A binder for this site on the eukaryotic small ribosomal subunit protein uS8 has to solve two chemical problems at once. It must cover an exposed patch of aromatic and aliphatic side chains, and it must get along with a polar rim of lysines, arginines and asparagines. All the structures and binding effects described here were predicted by computation, and none is an experimental finding.

Target sequence: MVRMNVLADALKSINNAEKRGKRQVLIRPCSKVIVRFLTVMMKHGYIGEFEIIDDHRAGKIVVNLTGRLNKCGVISPRFDVQLKDLEKWQNNLFPSRQFGFIVLTTSAGIMDHEEARRKHTGGKILGFFF

Starting binder: SRQLRRMIRIMARDTRRVIRRFRRRLRRKLGGGEEEEEEEDEDDEDDEDDEEEEGDESIEELEEKIARLSSYLRSLRARLQ

Predicted complex (target, then binder):
Amino acid sequence: MVRMNVLADALKSINNAEKRGKRQVLIRPCSKVIVRFLTVMMKHGYIGEFEIIDDHRAGKIVVNLTGRLNKCGVISPRFDVQLKDLEKWQNNLFPSRQFGFIVLTTSAGIMDHEEARRKHTGGKILGFFF
Amino acid sequence: SRQLRRMIRIMARDTRRVIRRFRRRLRRKLGGGEEEEEEEDEDDEDDEDDEEEEGDESIEELEEKIARLSSYLRSLRARLQ
């Protein structure tokens, strides 16, 4: 049995780079889940833009860091959160709107909890950042 | 709500670690030879030399980040009660 935690490893690399004060981090391998998670973080300004590099292997991602991100992480195992409970989670986890975000995997894709509310969908918690 | 409490614990732990990191950066910027002498024995053996290569935050920025994160940590701990 092989346990693959490529997203967790990618987010750990980002956390370590921020801990060291670096302005860029290299992530390998590239995967769709990683790219979508990074896209949510970039949309909210927690990281800069990132570039996907085809190395004819599993790919690499170069992520620009802005210093805005305090921490990101994966929640494993995933568990369901219903749409009606999302506001409760936000209110208990974050002191204000725009402070931090829960990232969900839904039937409509990977998105933050605010987008999930707008699209009227629940999902499974994938991770968080703040 | 068991899962919610677990997430609160994870976020509290992570917030505490981030606060410690910013406090270390702040002490380095203040150049406090007197205040670091007593703590150096115990605290940084986990860290590798030169692990923090840069921190461009000003003293004011670090103080603000520490204050905001400390308030957040207190709120998380209160919710675990």

The starting design was an 81-residue minibinder, with two helices joined by a long acidic loop. Its first helix laid L4, M7, I10 and M11 across the target's hydrophobic patch, which includes I75, W89, L93, F128 and F130. Its second helix reached the target's N92, P95 and F99, while the loop passed the target's basic residues around R20. Each round mutated the parent, meaning the best design up to that point, and was judged against it.

In the first round, E51V in the binder's loop made no difference to predicted binding, and the parent stayed. The glutamate had only grazed the target's R20, and the valine found no lasting partner, so there was probably little to lose.

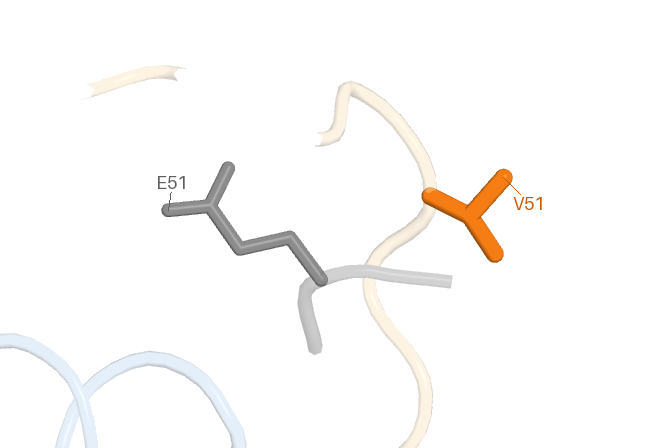
E51V, with the old binder laid onto the new pose and no target residue near enough to draw; close-ups show old side chains in gray, new ones in orange and target residues in blue. In every panel, a dashed line is a polar contact in that particular model; only those that persist from model to model count as bonds in the text.

The predicted consequence of S75H, in the second helix, was strengthened binding. The serine had made no consistent contact, whereas the histidine hydrogen-bonded to the backbone of the target's N92 and rested against P95. A ring with polar nitrogens plausibly suits a spot where a proline lies beside an available backbone group. Elsewhere, the binder's R79 gave up its own bond to that backbone, and its Q3 gained one to the backbone of the target's D80. This variant became the parent.

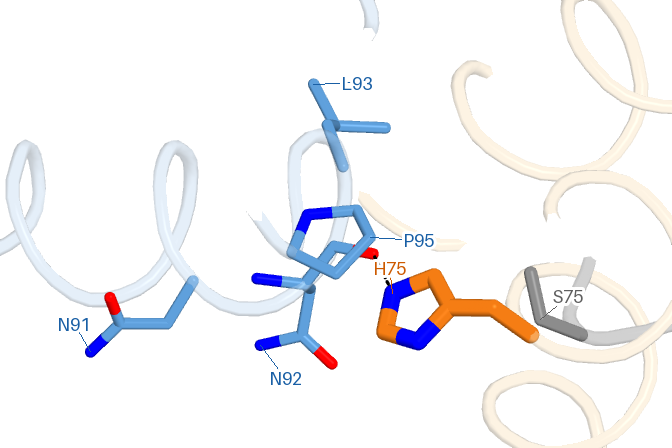
S75H beside target residues N91, N92, L93 and P95.

The L4A+R25L variant, altered at both ends of the first helix, had a lower modelled affinity than the parent and was dropped. The leucine at position 4 had spanned the target's K88, W89, N92 and L93, of which alanine reached only W89. At position 25, leucine could not replace the arginine's hydrogen bond to the backbone of the target's K19. Either loss could have been responsible.

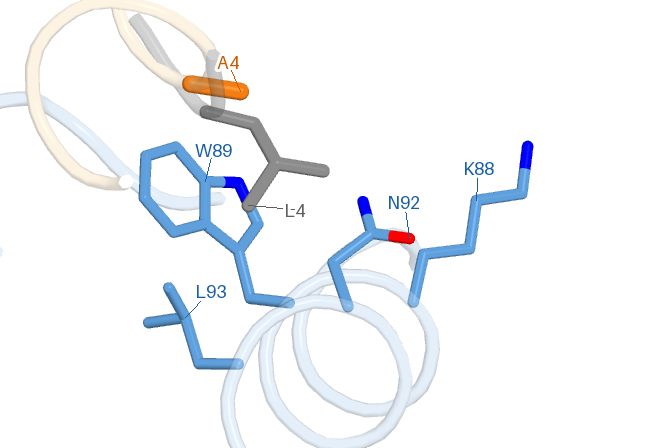
L4A with target residues K88, W89, N92 and L93.

Y72A, in the second helix, made the binder a far worse one in the prediction and was discarded. The tyrosine had lain against the target's P95 and F99 and hydrogen-bonded to the backbone of L93. With alanine, the binder could no longer be placed reliably on the target, which suggests that this combination of ring and hydroxyl anchored the complex.

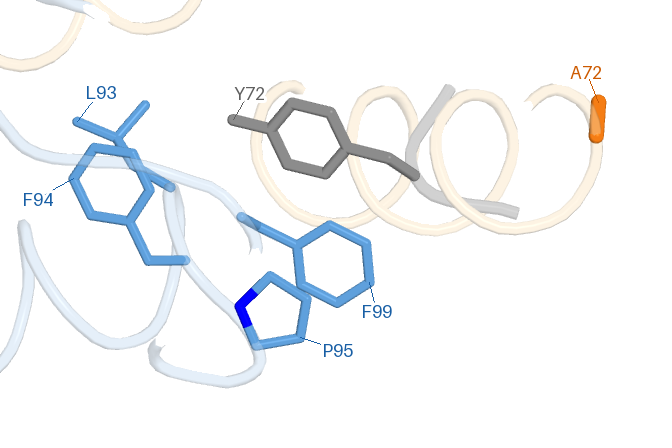
Y72A laid onto the earlier design's pose, near target L93, F94, P95 and F99.

The loop mutation E54G preserved computed binding and was not adopted. In the parent this glutamate had no regular partner, and glycine merely brushed the target's K19, R20 and G21. The binder's D49 picked up a salt bridge to R20, as though one acid in this loop could readily stand in for another.

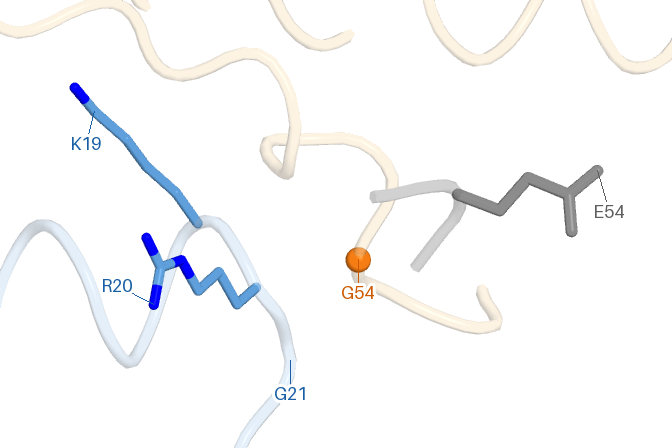
E54G, with the old binder laid onto the new pose, near target K19, R20 and G21.

With D14I, in the middle of the first helix, affinity seemed the same as the parent's in the model, so the parent was kept. The aspartate had touched the target's K71 and F130, and isoleucine retained both and added F128. The extra hydrophobic contact may have been offset by removing a negative charge next to a lysine.

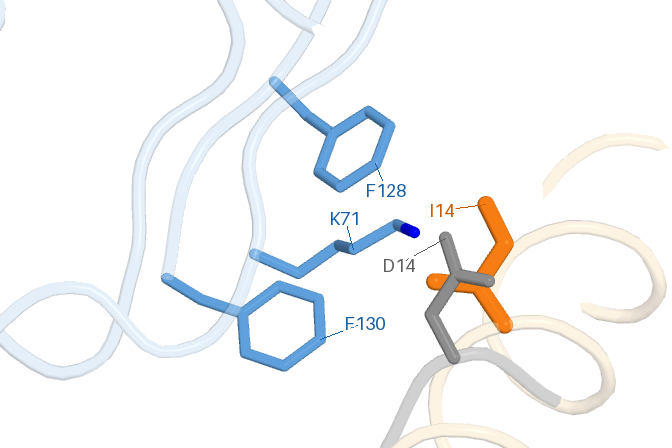
D14I among target residues K71, F128 and F130.

I10V, a turn earlier on that helix, was predicted to make the binder hold the target less well and was set aside. Isoleucine had reached the target's I75 and F128, but valine, just one carbon smaller, kept no dependable contact. The binder's R6 and M7 also came away from the target's F79. Hydrophobic character alone was apparently insufficient without the length to cross the gap.

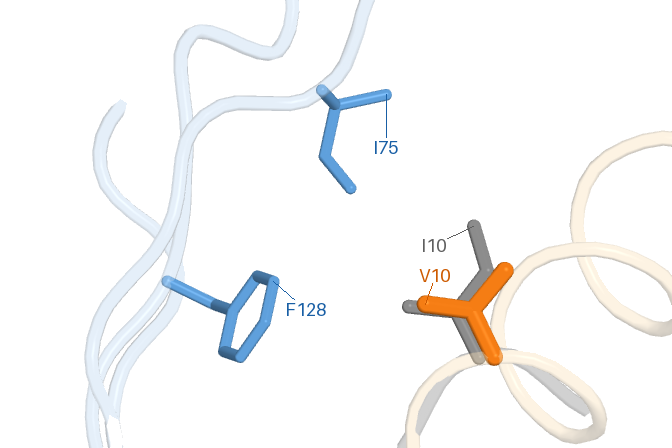
I10V opposite target residues I75 and F128.

The computed result of E45D+Y72E was greatly weakened binding, and the pair was rejected. No trustworthy arrangement of the complex emerged. The binder's E45, in the loop, had not been engaging the target, while the second mutation put a carboxylate where a ring had covered the target's P95 and F99. Given the alanine result, losing the tyrosine was the likelier cause, although this round did not separate the two.

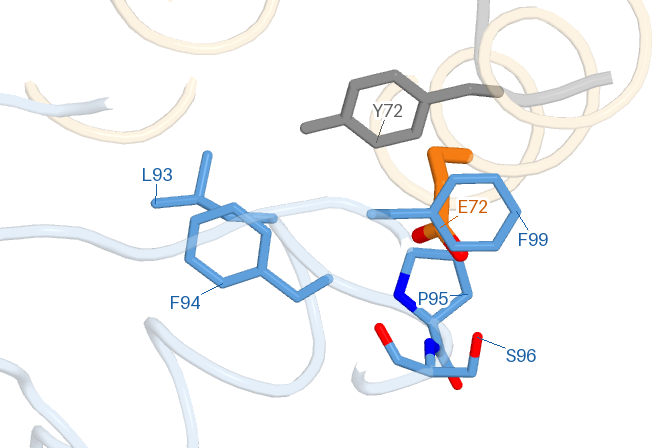
Y72E laid onto the earlier design's pose, near target L93, P95, S96 and F99.

The R21K variant, changed late in the first helix, had a lower predicted affinity and did not replace the parent. Arginine had run alongside the target's K19 and hydrogen-bonded to the backbone of N70. Lysine stayed against K19 but lost that bond and brought its own positive charge close to the target's. The swap conserved charge, so what mattered was probably the reach and hydrogen bonding of the guanidinium group.

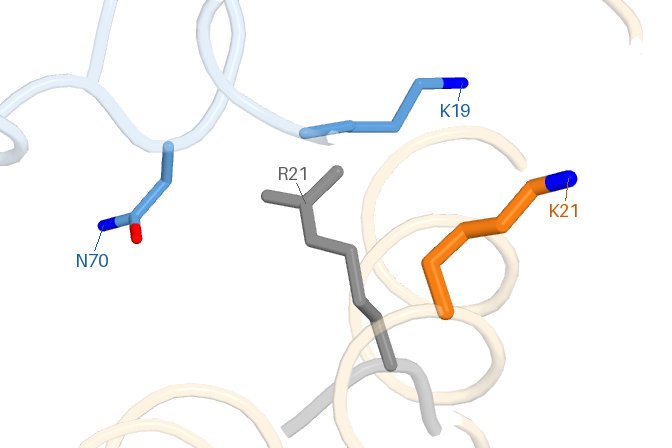
R21K with target residues K19 and N70.

Y72Q+H75F, both in the second helix, made modelled binding far worse and went no further. Glutamine offered polar groups without a ring for the target's P95 and F99, and phenylalanine offered a ring unable to hydrogen-bond to the backbone of N92. The binder's position became too uncertain to read new contacts, and the damage could not be divided between the two mutations.

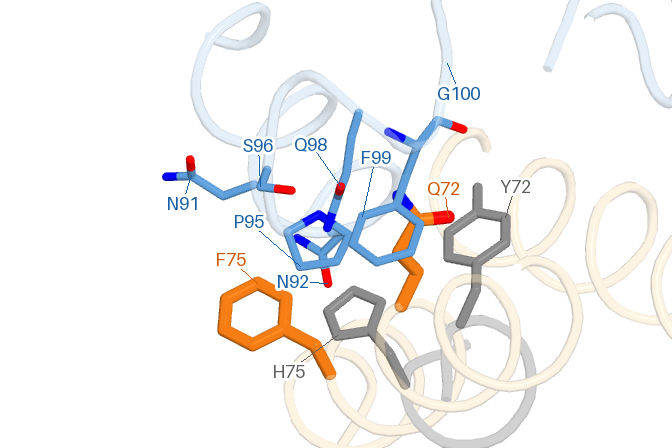
Y72Q+H75F laid onto the earlier design's pose, near target N92, P95, Q98 and F99.

E51Q left predicted binding intact, and the parent was unchanged. Glutamine skimmed the target's R20 much as glutamate had. Together with the earlier valine, this suggested that the charge at this loop position contributed little.

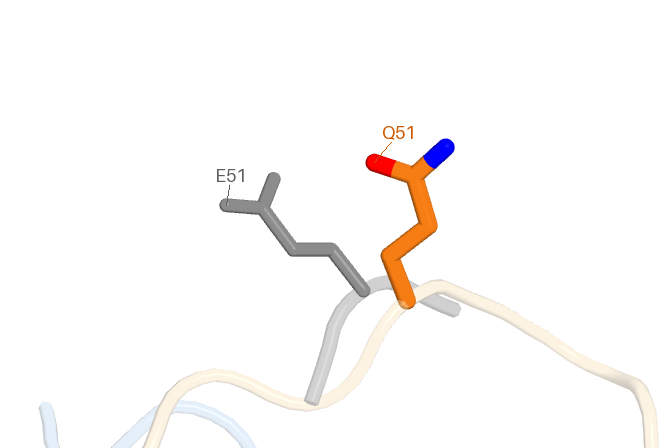
E51Q, with no target residue close enough to be drawn.

For R6F+R68Q, one mutation in each helix, the computed affinity was about that of the parent, which was retained. Phenylalanine took over the arginine's contact with the target's F79. Glutamine at position 68 stayed against the target's F99 but lost a hydrogen bond to the backbone of Q98. Neither arginine looked essential, though opposing effects could have cancelled.

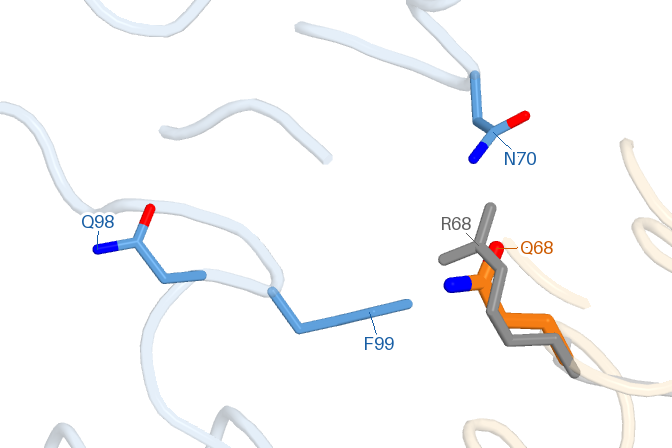
R68Q near target residues N70, Q98 and F99.

L76A, in the second helix, was expected from the model to make the binder bind worse and was not kept. The leucine had only lightly touched the target's N92 and L93, and alanine lost even that, which hardly explains the result. Because the binder's Q3, L4 and R6 also lost contacts, the leucine may have been helping to position the first helix.

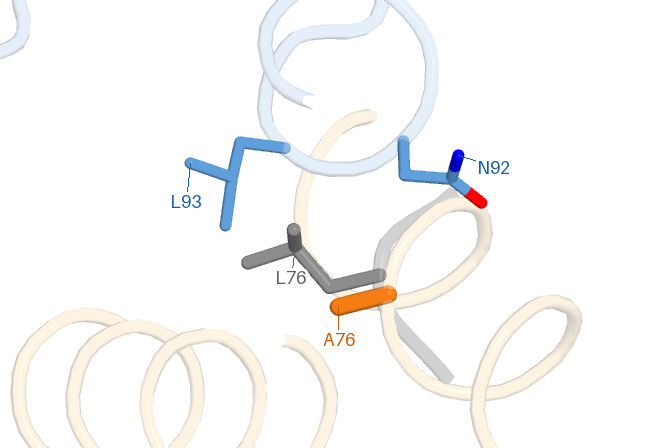
L76A beside target residues N92 and L93.

The effect of L4K+E53V was to weaken predicted binding, so the parent stood. Lysine at position 4 still met the target's W89 and N92 but let go of K88 and L93, and a charged amine is an awkward neighbour for both another lysine and a leucine. In the loop, valine settled against the target's R20, which glutamate had scarcely reached. The lost contacts cast more suspicion on the lysine, without proving its role.

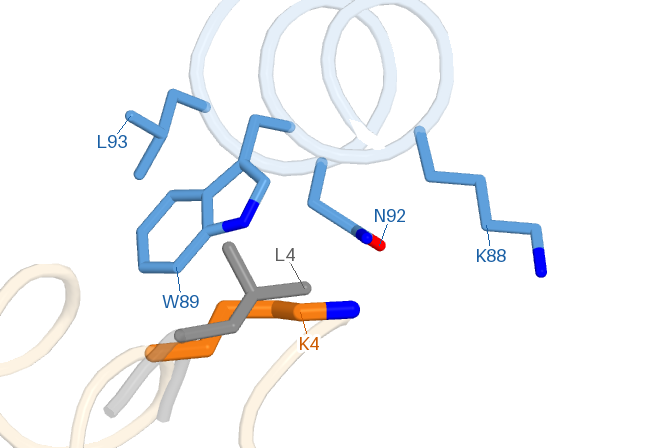
L4K with target residues K88, W89, N92 and L93.

The D14W variant's modelled affinity was far below the parent's, and it was abandoned. The prediction gave no credible placement for the binder. Since isoleucine had been tolerated at this first-helix position, losing the charge was an unlikely explanation. More probably the indole was too large for the space by the target's K71 and F130.

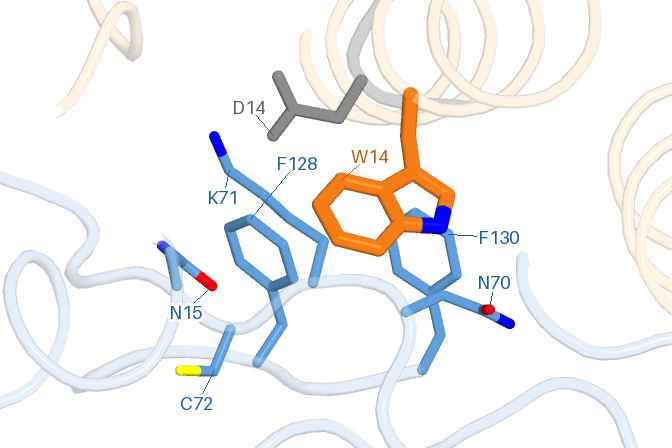
D14W laid onto the earlier design's pose, near target N70, K71, F128 and F130.

L4M+R21M, both in the first helix, made the design a poorer binder in the computation and was not taken forward. Methionine at position 4 kept the target's K88, W89 and N92 but missed L93, as alanine and lysine had. Methionine at position 21 lay along the target's K19 without the backbone bond to N70. That bond was thus absent with both lysine and methionine, although here its loss could not be separated from the change at position 4.

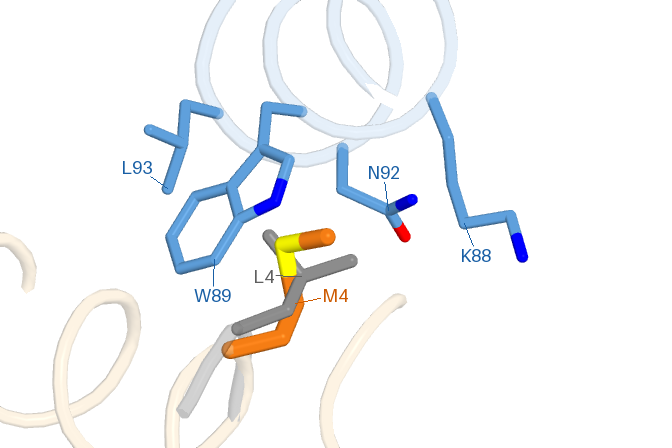
L4M with target residues K88, W89, N92 and L93.

The predicted consequence of F22Y+E53V was stronger binding, and this variant became the parent. Late in the first helix, phenylalanine had only just reached the target's N70, and the tyrosine, with its added hydroxyl, hydrogen-bonded to it. The loop valine again leaned on the target's R20, presumably along the aliphatic part of that side chain. Neither mutation was tested alone, and E53V had also appeared in a weaker variant, so the gain belongs to the pair.

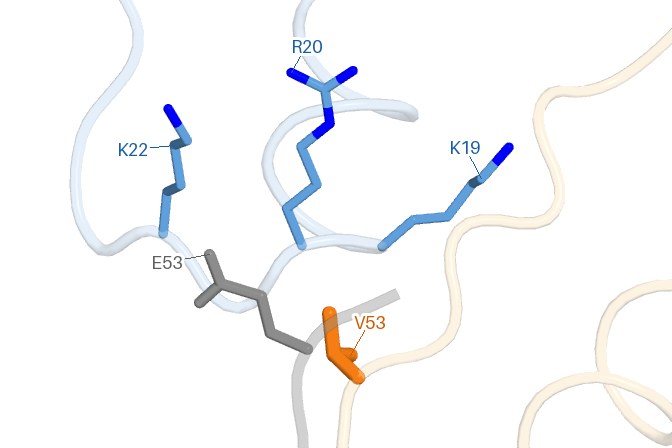
E53V near target residues K19, R20 and K22.

The best design overall therefore carried F22Y+E53V+S75H. It had a confidently modelled interface and was predicted to bind far better than the starting design.

Final binder: SRQLRRMIRIMARDTRRVIRRYRRRLRRKLGGGEEEEEEEDEDDEDDEDDEEVEGDESIEELEEKIARLSSYLRHLRARLQ

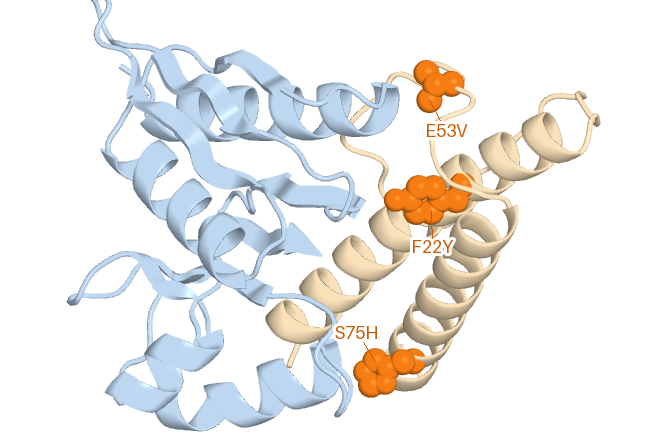
The whole final complex, with the target in pale blue, the binder in pale orange and the side chains that differ from the start as orange spheres.

For this target, the predictions favor a well-fitted hydrophobic face on the first helix. That means isoleucine rather than valine at binder position 10, facing the target's I75, and probably leucine at position 4, against W89 and L93. The binder's M7 and M11 covered more of this patch but were never varied. On the second helix, the predictions favor tyrosine at 72 and histidine at 75, each pairing a ring against the target's P95 with a backbone hydrogen bond, and leucine rather than alanine at 76. At the polar rim, they favor arginine at 21 to reach the backbone of the target's N70 and, as a pair, tyrosine at 22 with valine at 53.

The changes to avoid, by the same predictions, are removing the ring at 72, shortening the side chains at 10 or 76, trading the arginine at 21 for lysine, and putting tryptophan at 14, where aspartate or isoleucine fitted. Loop positions 51 and 54 were indifferent to the substitutions tried, so there is little computed reason to insist on their charge.